Target, a DUF2845 domain-containing protein from Marinobacter: MNVTRATKVLASLTLLLTINPVMAAFRCGSALVSQGDWPLEVEERCGEPDYVATYPQTVVPGLGVVQTEEHWYYNRGPQSFIRRLVFRNGKLHREDSLGYGFYPDNAGPCTTGALQEGISEFEVVARCGQPLSRQVTWQVVTPGRAGLAHRSYPVPVEEWLYELSNTQFRRVITLRNGRVVDVESTKKPY

Starting binder, a nanobody, numbered straight along its chain: EVQLVESGGGLVQAGGSLRLSCAASGFTVSRKIMTWYRQAPGKEREWVAAIYSTGFTTYADSVKGRFTISRDNSKNTVYLQMNSLKPEDTAVYYCNVRLYSLAVGRVDYWGQGTQVTVSS

Co-folded model of the target and the binder:
């Protein structure tokens, strides 16, 4: 009887050791990077990002101190997804696959209809250039299902002001966590 | 400081070949998207070819199958091999690297250009 219990304990321990290691690694071509890697190590393996969004440390009322966050974007051409590497507190935290990439001379049109929900801020800059004005606030998000014990976390919410055409109207592009969620029109003040 | 210097242009007969070079300094070519453009007299500058940091390449329809972009990382140099040249390929050819940032939007760095002339 004691041998059977010992065998089950060893099998359970072995199973626990086999389920962990691969989920923290992200591929950059033939190279791998892992959660917790330094930015220099990531750059050596993945190359320089095409675009960087930086969110400095700040204080959010009701949530407290939000640590520095940095998003690195890679355009790998129109037949691959744009990759986003998210750094928190100076360490690689996660990798996201976004929409398809683009040719160097054609990131897509800079029009209200073309700036659809889900387009990244990198794509907005590539299509539209520098905004006239930018505001950043923070929204608290409670992940997962209601009633589950999940930690709330802040995401940046941004409003970017553009003159997208030679019209009397400007556009306000709203981004949440680096992705377009709304595009509205506003009148020029003059 | 980012600098790009093109070379290898010249006069060539139709059907001939040339190889253009773009020597880069101030950054590593294998870490950036490198691009060739061209501008014929009286025309707008047009995109020709790109090589991505991954090594993937893309071409304008007018040059597909005739031109090949490549790089030599040990020399920090990008090449444009041009075969089966036509008189309409006559232009100044420019090497480019484009950077993106929120602070300045899009910034292009250009070389001085190298003249390619294709005679019939």
């Amino acid at each position: 009887m004691n041998v059977t219990r010992a065998t089950k304990v060893l099998a359970s321990l072995t199973l626990l050791l086999t389920i962990n290691p691969v989920m923290a690694a992200f591929r950059c071509g033939s190279a791998l990077v892992s959660q917790g890697d330094w930015p220099l190590e990531v750059e050596e393996r993945c190359g320089e990002p095409d675009y960087v969004a930086t969110y400095p440390q700040t204080v959010v009322p009701g949530l407290g101190v939000v640590q520095t966050e940095e998003h690195w974007y890679y355009n790998r051409g129109p037949q691959s997804f744009i990759r986003r590497l998210v750094f928190r507190n100076g360490k690689l935290h996660r990798e996201d696959s976004l929409g398809y990439g683009f040719y160097p001379d054609n990131a897509g049109p800079c029009t209200t209809g073309a700036l659809q929900e889900g387009i990244s801020e990198f794509e907005v800059v590539a299509r539209c250039g520098q905004p006239l004005s930018r505001q950043v606030t923070w929204q608290v998000v409670t992940p997962g299902r209601a009633g589950l014990a999940h930690r709330s976390y802040p995401v940046p919410v941004e409003e970017w002001l553009y003159e997208l055409s030679n019209t009397q109207f400007r556009r306000v592009i709203t981004l949440r966590n680096g992705r377009v969620v709304d595009v509205e029109s506003t009148k020029k003040p003059y | 400081e980012v600098q790009l210097v093109e070379s290898g242009g010249g006069l060539v007969q139709a059907g001939g070949s040339l190889r253009l070079s773009c020597a880069a300094s101030g950054f590593t070519v294998s870490r950036k998207i490198m691009t060739w453009y061209r501008q014929a007299p009286g025309k707008e500058r047009e995109w020709v070819a790109a090589i991505y940091s991954t090594g993937f390449t893309t071409y304008a329809d007018s040059v597909k199958g005739r031109f090949t972009i490549s790089r030599d990382n040990s020399k920090n140099t990008v090449y444009l091999q041009m075969n089966s040249l036509k008189p309409e390929d006559t232009a100044v050819y420019y090497c480019n690297v484009r950077l993106y940032s929120l602070a300045v939007g899009r910034v292009d760095y250009w070389g001085q250009g190298t003249q390619v002339t294709v005679s019939s």

No binding has been measured for anything that follows: the structures are computed models, and every effect described is a prediction.

## Candidate 1: K32→Q + T58→Q

Judged against the baseline, which for now is the starting binder, the K32→Q + T58→Q variant's predicted hold on the target is far looser. The binder's K32 sits in CDR1, where it lies along the target's loop residue E48 and forms a salt bridge with it. T58, in CDR2, rests against the target's Y103. In the model, neither new glutamine settles into a position we can trust. One likely reason is charge: glutamine is neutral, so it cannot replace lysine's salt bridge to an acid. But the two replacements arrive together, so we can't say how much each one costs. Neither is kept.

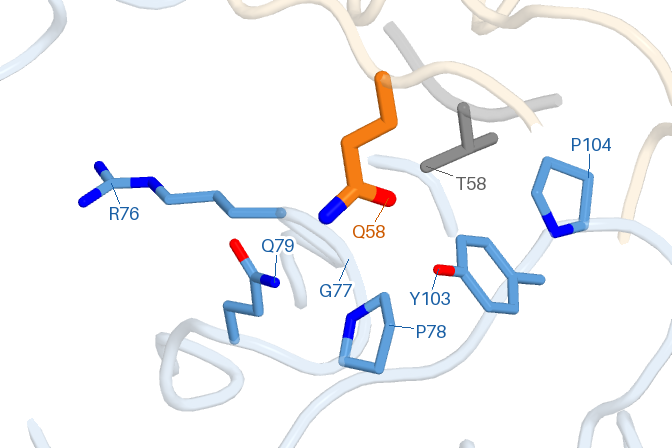
Close-up of T58→Q, with the old side chain in gray, the new one in orange and the target's residues, including Y103 and P104, in blue. Dashes in these pictures mark polar contacts in a single prediction; the discussion ignores those that don't recur across predictions.

## Candidate 2: Y100→Q

Binding to the target is what we examine for the Y100→Q variant, and the predicted result is a large loss relative to the baseline. Y100 is in CDR3, and its ring lies among the target's Y51, on a strand, and F122 and A126, on a helix. The glutamine that takes its place has no dependable position in the model. The pocket is largely greasy and aromatic, so a flexible, polar side chain with no ring is probably a poor substitute. The baseline stays as it was, with Y100 in place.

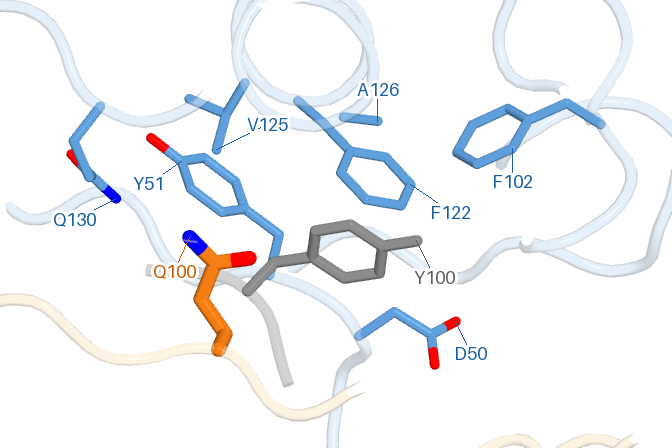
Close-up of Y100→Q beside the target's Y51, F122 and A126.

## Candidate 3: A50→V

When A50→V is modeled, the complex with the target is stabilized, by a clear margin. Residue 50 is in CDR2 and faces the target's loop residue P104. Alanine touches that proline, and valine still does. Valine is larger and just as greasy, so it probably offers the proline more surface. The surroundings shift too. The binder's Y37 gains a hydrogen bond to the target's D105, R98 gains a salt bridge to the same residue, and Y100 now reaches V125. In exchange, W47 loses its contact with D105, L102 its contact with Y51, and R106 its contact with A126. V50 is carried forward into the new baseline.

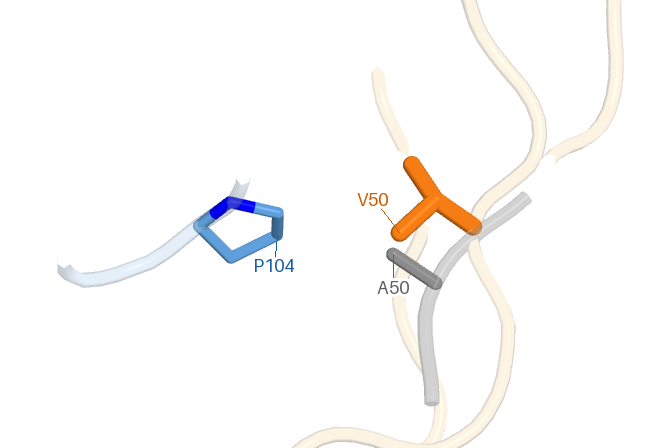
Close-up of A50→V against the target's P104.

## Candidate 4: K32→H

Probably, K32→H leaves the binder holding the target less tightly, a plain loss in the predictions. This is the CDR1 lysine again, now tested alone. Before the replacement it lies against the target's E48 and pairs with its charge. Afterward, histidine only grazes E48 and the salt bridge is gone. Histidine is shorter than lysine and mostly uncharged near neutral pH, so it is likely a weaker partner for an acid. Two contacts elsewhere also disappear: T58 with the target's Y103, and Y100 with V125. K32 stays in the baseline.

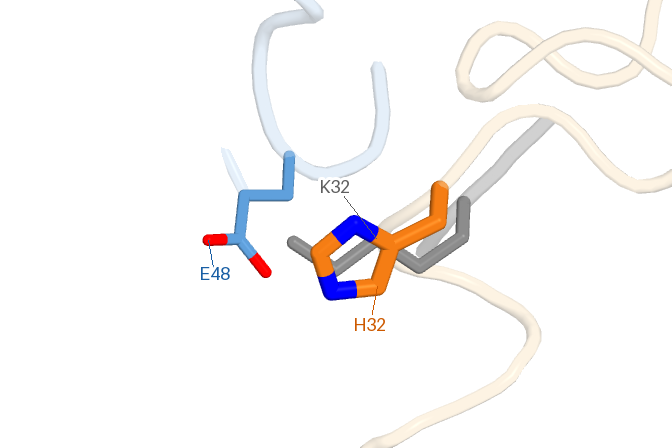
Close-up of K32→H near the target's E48.

## Candidate 5: R31→K

Judged against the baseline, the R31→K variant's predicted hold on the target is neither firmer nor looser. R31 is next door in CDR1. It forms a salt bridge with the target's helix residue E43 and lies against E48. Lysine does both of these things, and the backbone at position 31 also pairs with the backbone of E48. Against that, Y100 loses its touch on V125. Both side chains carry a positive charge, which probably explains why the exchange costs so little. With no gain to bank, the baseline keeps R31.

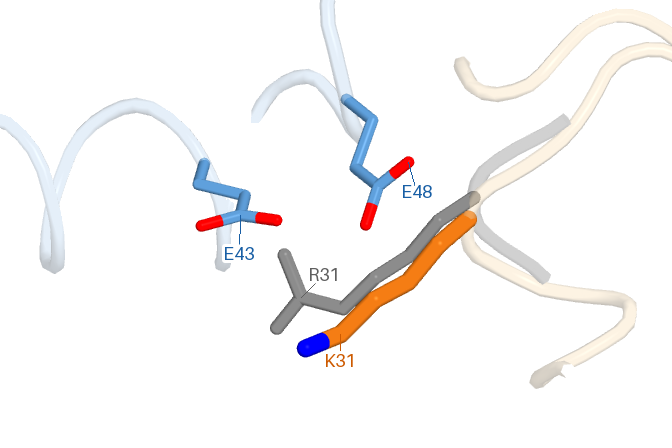
Close-up of R31→K with the target's E43 and E48.

## Candidate 6: T58→S

Binding to the target is what we examine for the T58→S variant, and the predicted result is a clear gain over the baseline. This is the CDR2 position from the first candidate, this time on its own. Threonine rests against the target's Y103, and serine does the same with a slightly smaller side chain that keeps the hydroxyl. The new contacts appear elsewhere: W47 forms a hydrogen bond to the backbone of the target's P104, and R106 forms a salt bridge with D105. Perhaps the smaller residue lets its neighbors settle closer, though the contacts alone don't prove it. S58 joins V50 in the new baseline.

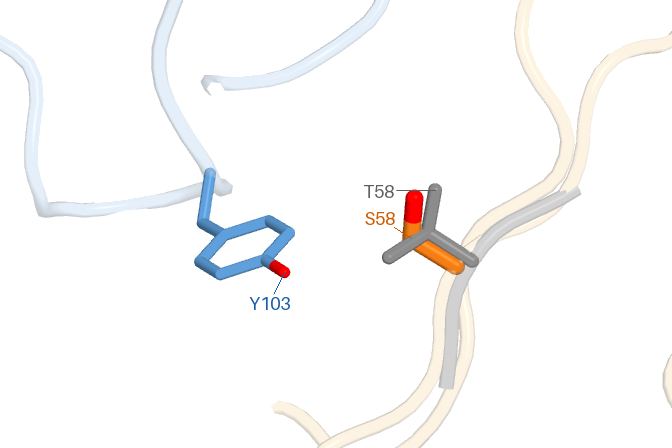
Close-up of T58→S beside the target's Y103.

## Candidate 7: Y100→F

When Y100→F is modeled, the complex with the target is strongly destabilized. This replacement removes only the hydroxyl from the CDR3 tyrosine. The phenylalanine ring still rests on the target's Y51, F122 and A126, and the one listed contact that goes is with D50, an acidic strand residue. The missing hydroxyl is the likely cause, since a bare ring has nothing polar to offer near an acid. Still, the model shows no hydrogen bond being broken, so the contacts don't fully explain so large a drop. Y100 stays.

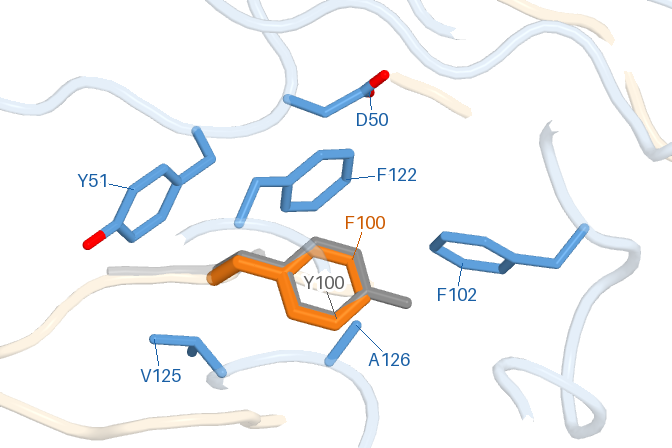
Close-up of Y100→F with the target's D50, Y51, F122 and A126.

## Candidate 8: G105→D

Probably, G105→D leaves the binder holding the target much less tightly. G105 is in CDR3 and only brushes the target's V125, G129 and Q130. Aspartate adds a hydrogen bond to the backbone of Q130, and Y52 gains one to the backbone of F102. Three others vanish: the backbone pairing of R31 with E48, W47's bond to the backbone of P104, and S53's bond to the backbone of E48. A likely reading is that glycine sits where there is little room for any side chain, so the new bond comes at a high price. The baseline keeps G105.

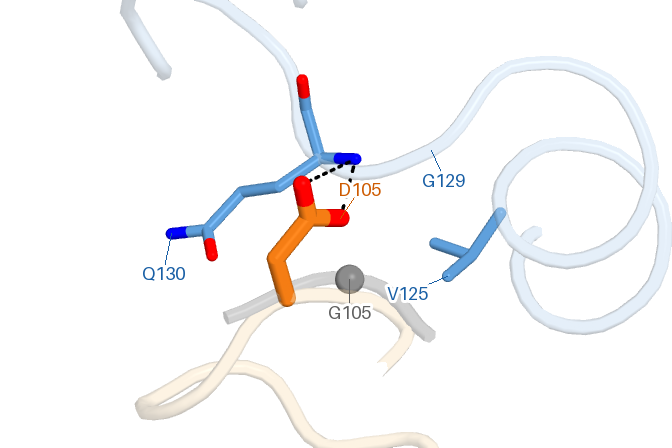
Close-up of G105→D near the target's V125, G129 and Q130.

## Candidate 9: G105→S

Judged against the baseline, the G105→S variant's predicted hold on the target is far looser. Serine is small and uncharged, and in the model it rests on the target's G129 and Q130, which glycine hardly met. Y52 gains a hydrogen bond to the backbone of F102, and L102 regains its contact with Y51. On contacts alone this looks like an improvement, so they don't explain the result. Since a neutral side chain fares badly here as well as a charged one, size is the more likely problem. G105 stays.

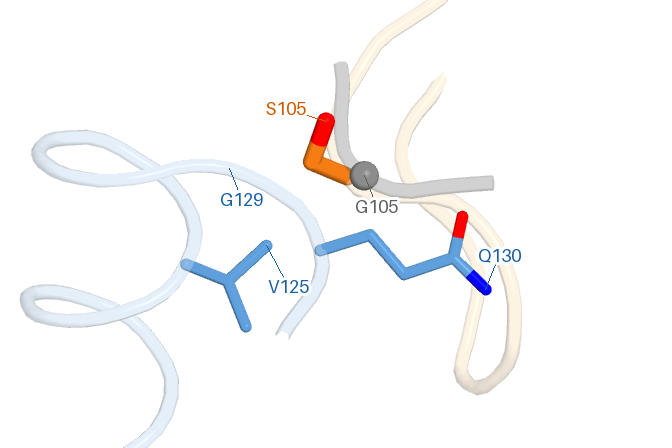
Close-up of G105→S with the target's V125, G129 and Q130.

## Candidate 10: R31→V

Binding to the target is what we examine for the R31→V variant, and the predicted result is a plain loss relative to the baseline. In the current baseline, R31 lies against the target's E48 and pairs with it backbone to backbone. Valine keeps the contact but not the pairing. W47's bond to the backbone of P104 and R106's salt bridge to D105 go as well. This stretch of the target is rich in acids, and valine brings no positive charge to it, which probably matters, given that lysine was tolerated here. R31 stays.

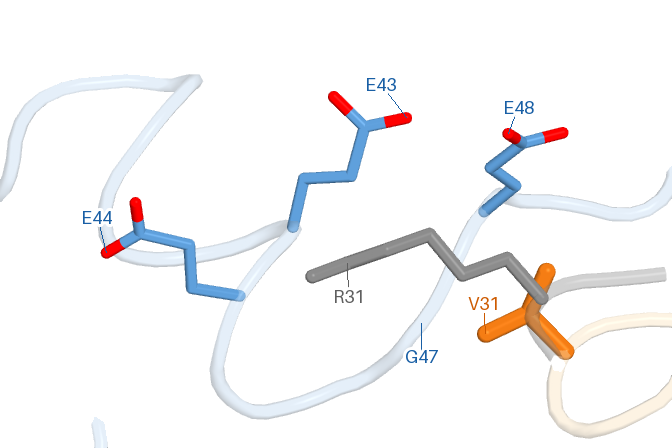
Close-up of R31→V near the target's E43, E44, G47 and E48.

## Candidate 11: T35→G

When T35→G is modeled, the complex with the target is strongly destabilized. T35 is in CDR1 and touches the target's P104. Glycine has no side chain to reach with, and that contact is lost. So are R31's backbone pairing with E48, Y37's packing against D105, and W47's bond to the backbone of P104. The likely reason is simple: there is now a gap where a side chain used to meet the proline. The baseline keeps T35.

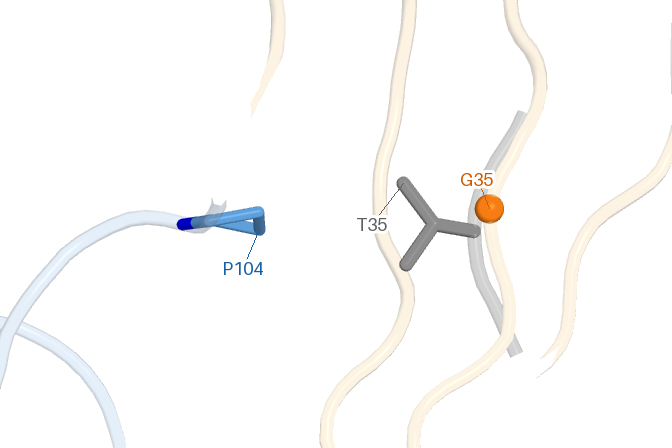
Close-up of T35→G beside the target's P104.

## Candidate 12: I33→H

Probably, I33→H leaves the binder holding the target less tightly, by a plain margin. I33, in CDR1, rests on the target's D50. Histidine stays there and adds two hydrogen bonds, one to D50 and one to the backbone of N75. W47 regains contact with D105, while R98 and R106 form bonds to the backbones of P104 and A126. The losses are R31's backbone pairing with E48, K32's packing against E48, and Y37's hydrogen bond to D105. Perhaps those losses outweigh the new polar contacts, but the contacts don't settle it. I33 stays for now.

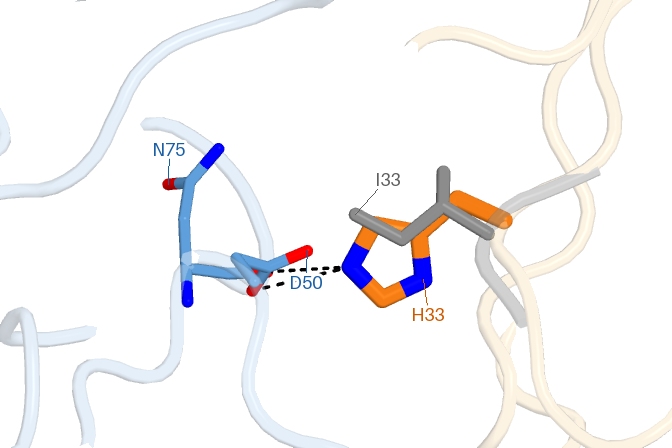
Close-up of I33→H with the target's D50 and N75.

## Candidate 13: Y52→Q

Judged against the baseline, the Y52→Q variant's predicted hold on the target is far looser. Y52 is in CDR2, where its ring lies across the target's loop residues N75, R76 and G77. The replacement glutamine finds no reliable place in the model. Glutamine has no aromatic ring to spread over that loop, and this is probably the main cost. Y52 stays in the baseline.

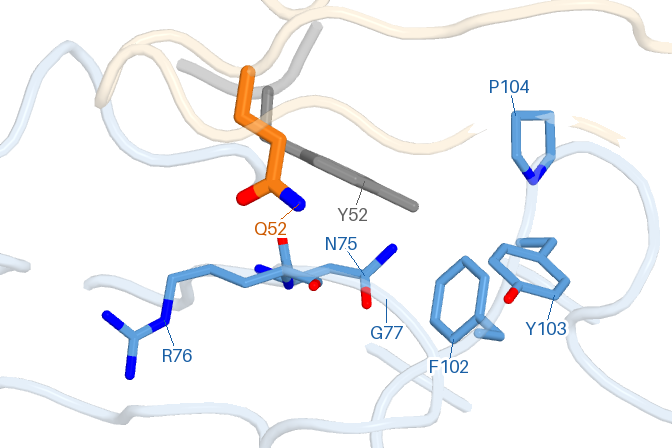
Close-up of Y52→Q, the variant laid onto the earlier design's pose, around the target's N75, R76 and G77.

## Candidate 14: S53→W

Binding to the target is what we examine for the S53→W variant, and the predicted result is a large loss relative to the baseline. S53, in CDR2, makes a hydrogen bond to the backbone of the target's E48. Tryptophan gives that up and rests on C28 and R76 instead. S58 gains a bond to Y103, and R106 one to the backbone of A126. But R31's backbone pairing, I33's contact with D50 and W47's bond to the backbone of P104 all go. Tryptophan is far bulkier than serine, and it probably pushes its neighbors out of place. S53 stays.

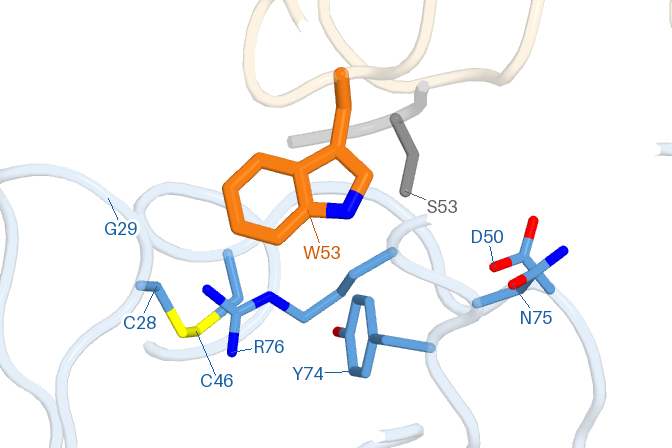
Close-up of S53→W near the target's C28, D50 and R76.

## Candidate 15: T35→Y

When T35→Y is modeled, the complex with the target is strongly destabilized. This is the CDR1 position facing the target's P104, where glycine already failed in the predictions. Tyrosine goes the other way, to a much larger side chain, and the model can't place it with any certainty. The space beside the proline is probably too small for it. T35 stays in the baseline.

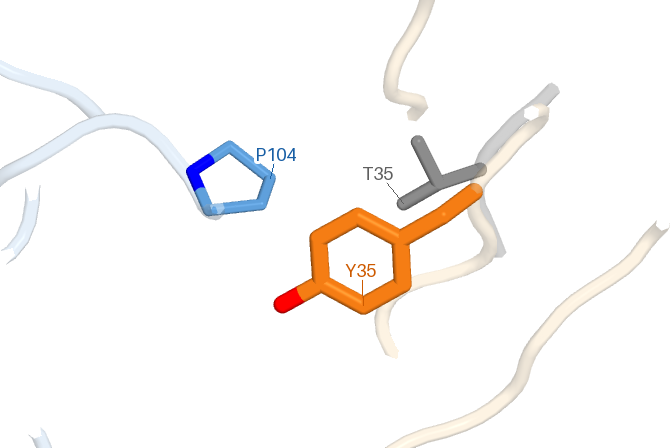
Close-up of T35→Y beside the target's P104.

## Candidate 16: L102→Q

Probably, L102→Q leaves the binder holding the target less tightly, a plain loss. L102 is in CDR3 and nestles against the target's P131, R134 and W160. Glutamine keeps only R134 of those three. It also touches the target's Y51 and A53, and its side chain bonds to E121 and to the backbone of the target's T54, while its own backbone bonds to R134. Elsewhere, R31's pairing with E48, W47's bond to P104 and R106's salt bridge to D105 are lost. A polar side chain is likely a poor match for the proline and tryptophan that leucine covered. L102 stays.

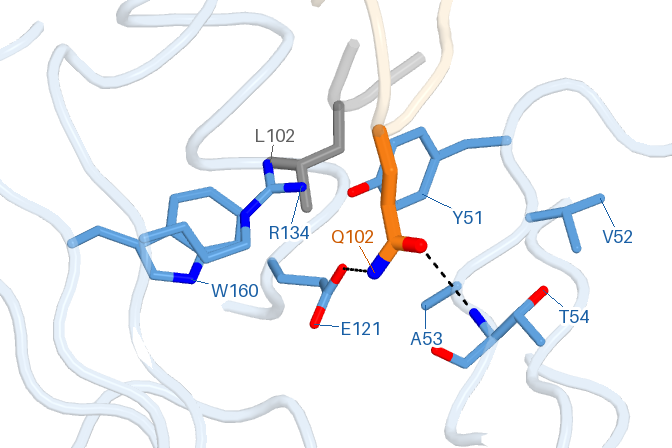
Close-up of L102→Q with the target's Y51, E121, R134 and W160.

## Candidate 17: I33→Y + F56→G

Judged against the baseline, the I33→Y + F56→G variant's predicted hold on the target is clearly firmer. I33 rests on the target's D50; Y33 makes only light contact with D50, N75, Y103 and P104. F56, in CDR2, lies against G29 and R76, while G56 has no lasting contact at all. The gains are nearby: R31 now packs against E43, and the binder's T54 touches Y74 and pairs backbone to backbone with C46. Perhaps removing the bulky phenylalanine lets CDR2 settle closer, but the two replacements were never separated, so neither can take the credit. Both are carried forward.

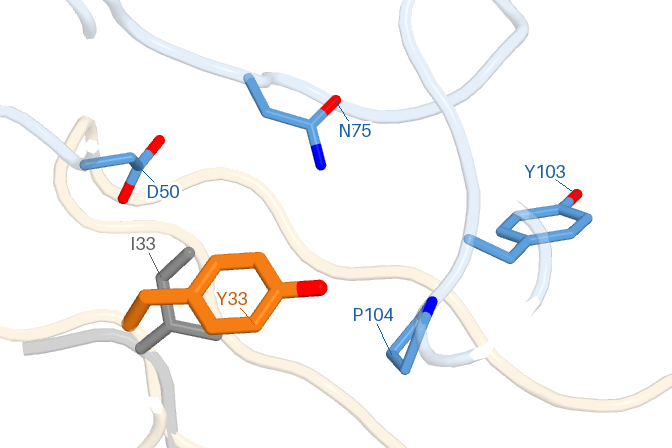
Close-up of I33→Y near the target's D50, N75, Y103 and P104.

## The best design

The best design overall is this last baseline, which carries I33→Y, A50→V, F56→G and T58→S. Its predicted binding is far better than the starting binder's.

Best binder: EVQLVESGGGLVQAGGSLRLSCAASGFTVSRKYMTWYRQAPGKEREWVAVIYSTGGTSYADSVKGRFTISRDNSKNTVYLQMNSLKPEDTAVYYCNVRLYSLAVGRVDYWGQGTQVTVSS

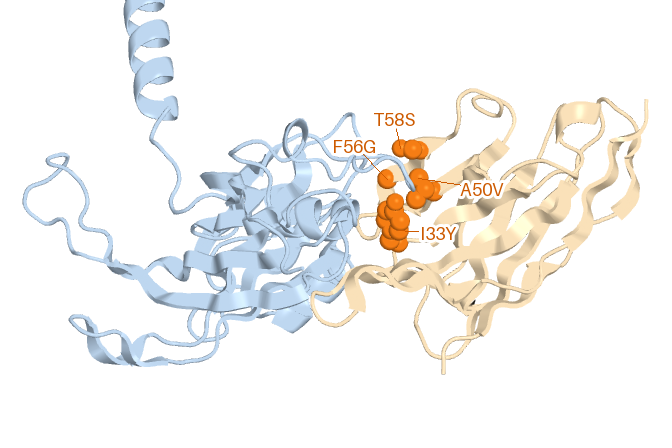
The whole final complex, target in pale blue and binder in pale orange, with the side chains that differ from the start shown as orange spheres.

## What this target wants from a binder

The predictions favor positive charge in CDR1, facing the target's acids E43 and E48. At position 31, arginine and lysine do equally well and valine does worse. At position 32, lysine beats histidine, and glutamine fails in a pair.

They favor a complete tyrosine at position 100, ring and hydroxyl both, among Y51, F122 and A126. They also favor a tyrosine at 52 over the N75 to G77 loop, and a greasy leucine at 102 against P131 and W160.

Around P104 and Y103, fit seems to matter most. Valine is better than alanine at 50, threonine is better than either glycine or tyrosine at 35, and serine is better than threonine at 58. Serine also suits 53 far better than tryptophan, and 105 is best left as glycine. Tyrosine at 33 with glycine at 56 helps as a pair; which one matters is open.

What to avoid is bulk in the tight spots, and polar side chains in place of the greasy or aromatic ones at 52, 100 and 102. Nor should a new hydrogen bond be trusted on its own: G105→D, I33→H and L102→Q each gain at least one, and each is predicted to bind less well.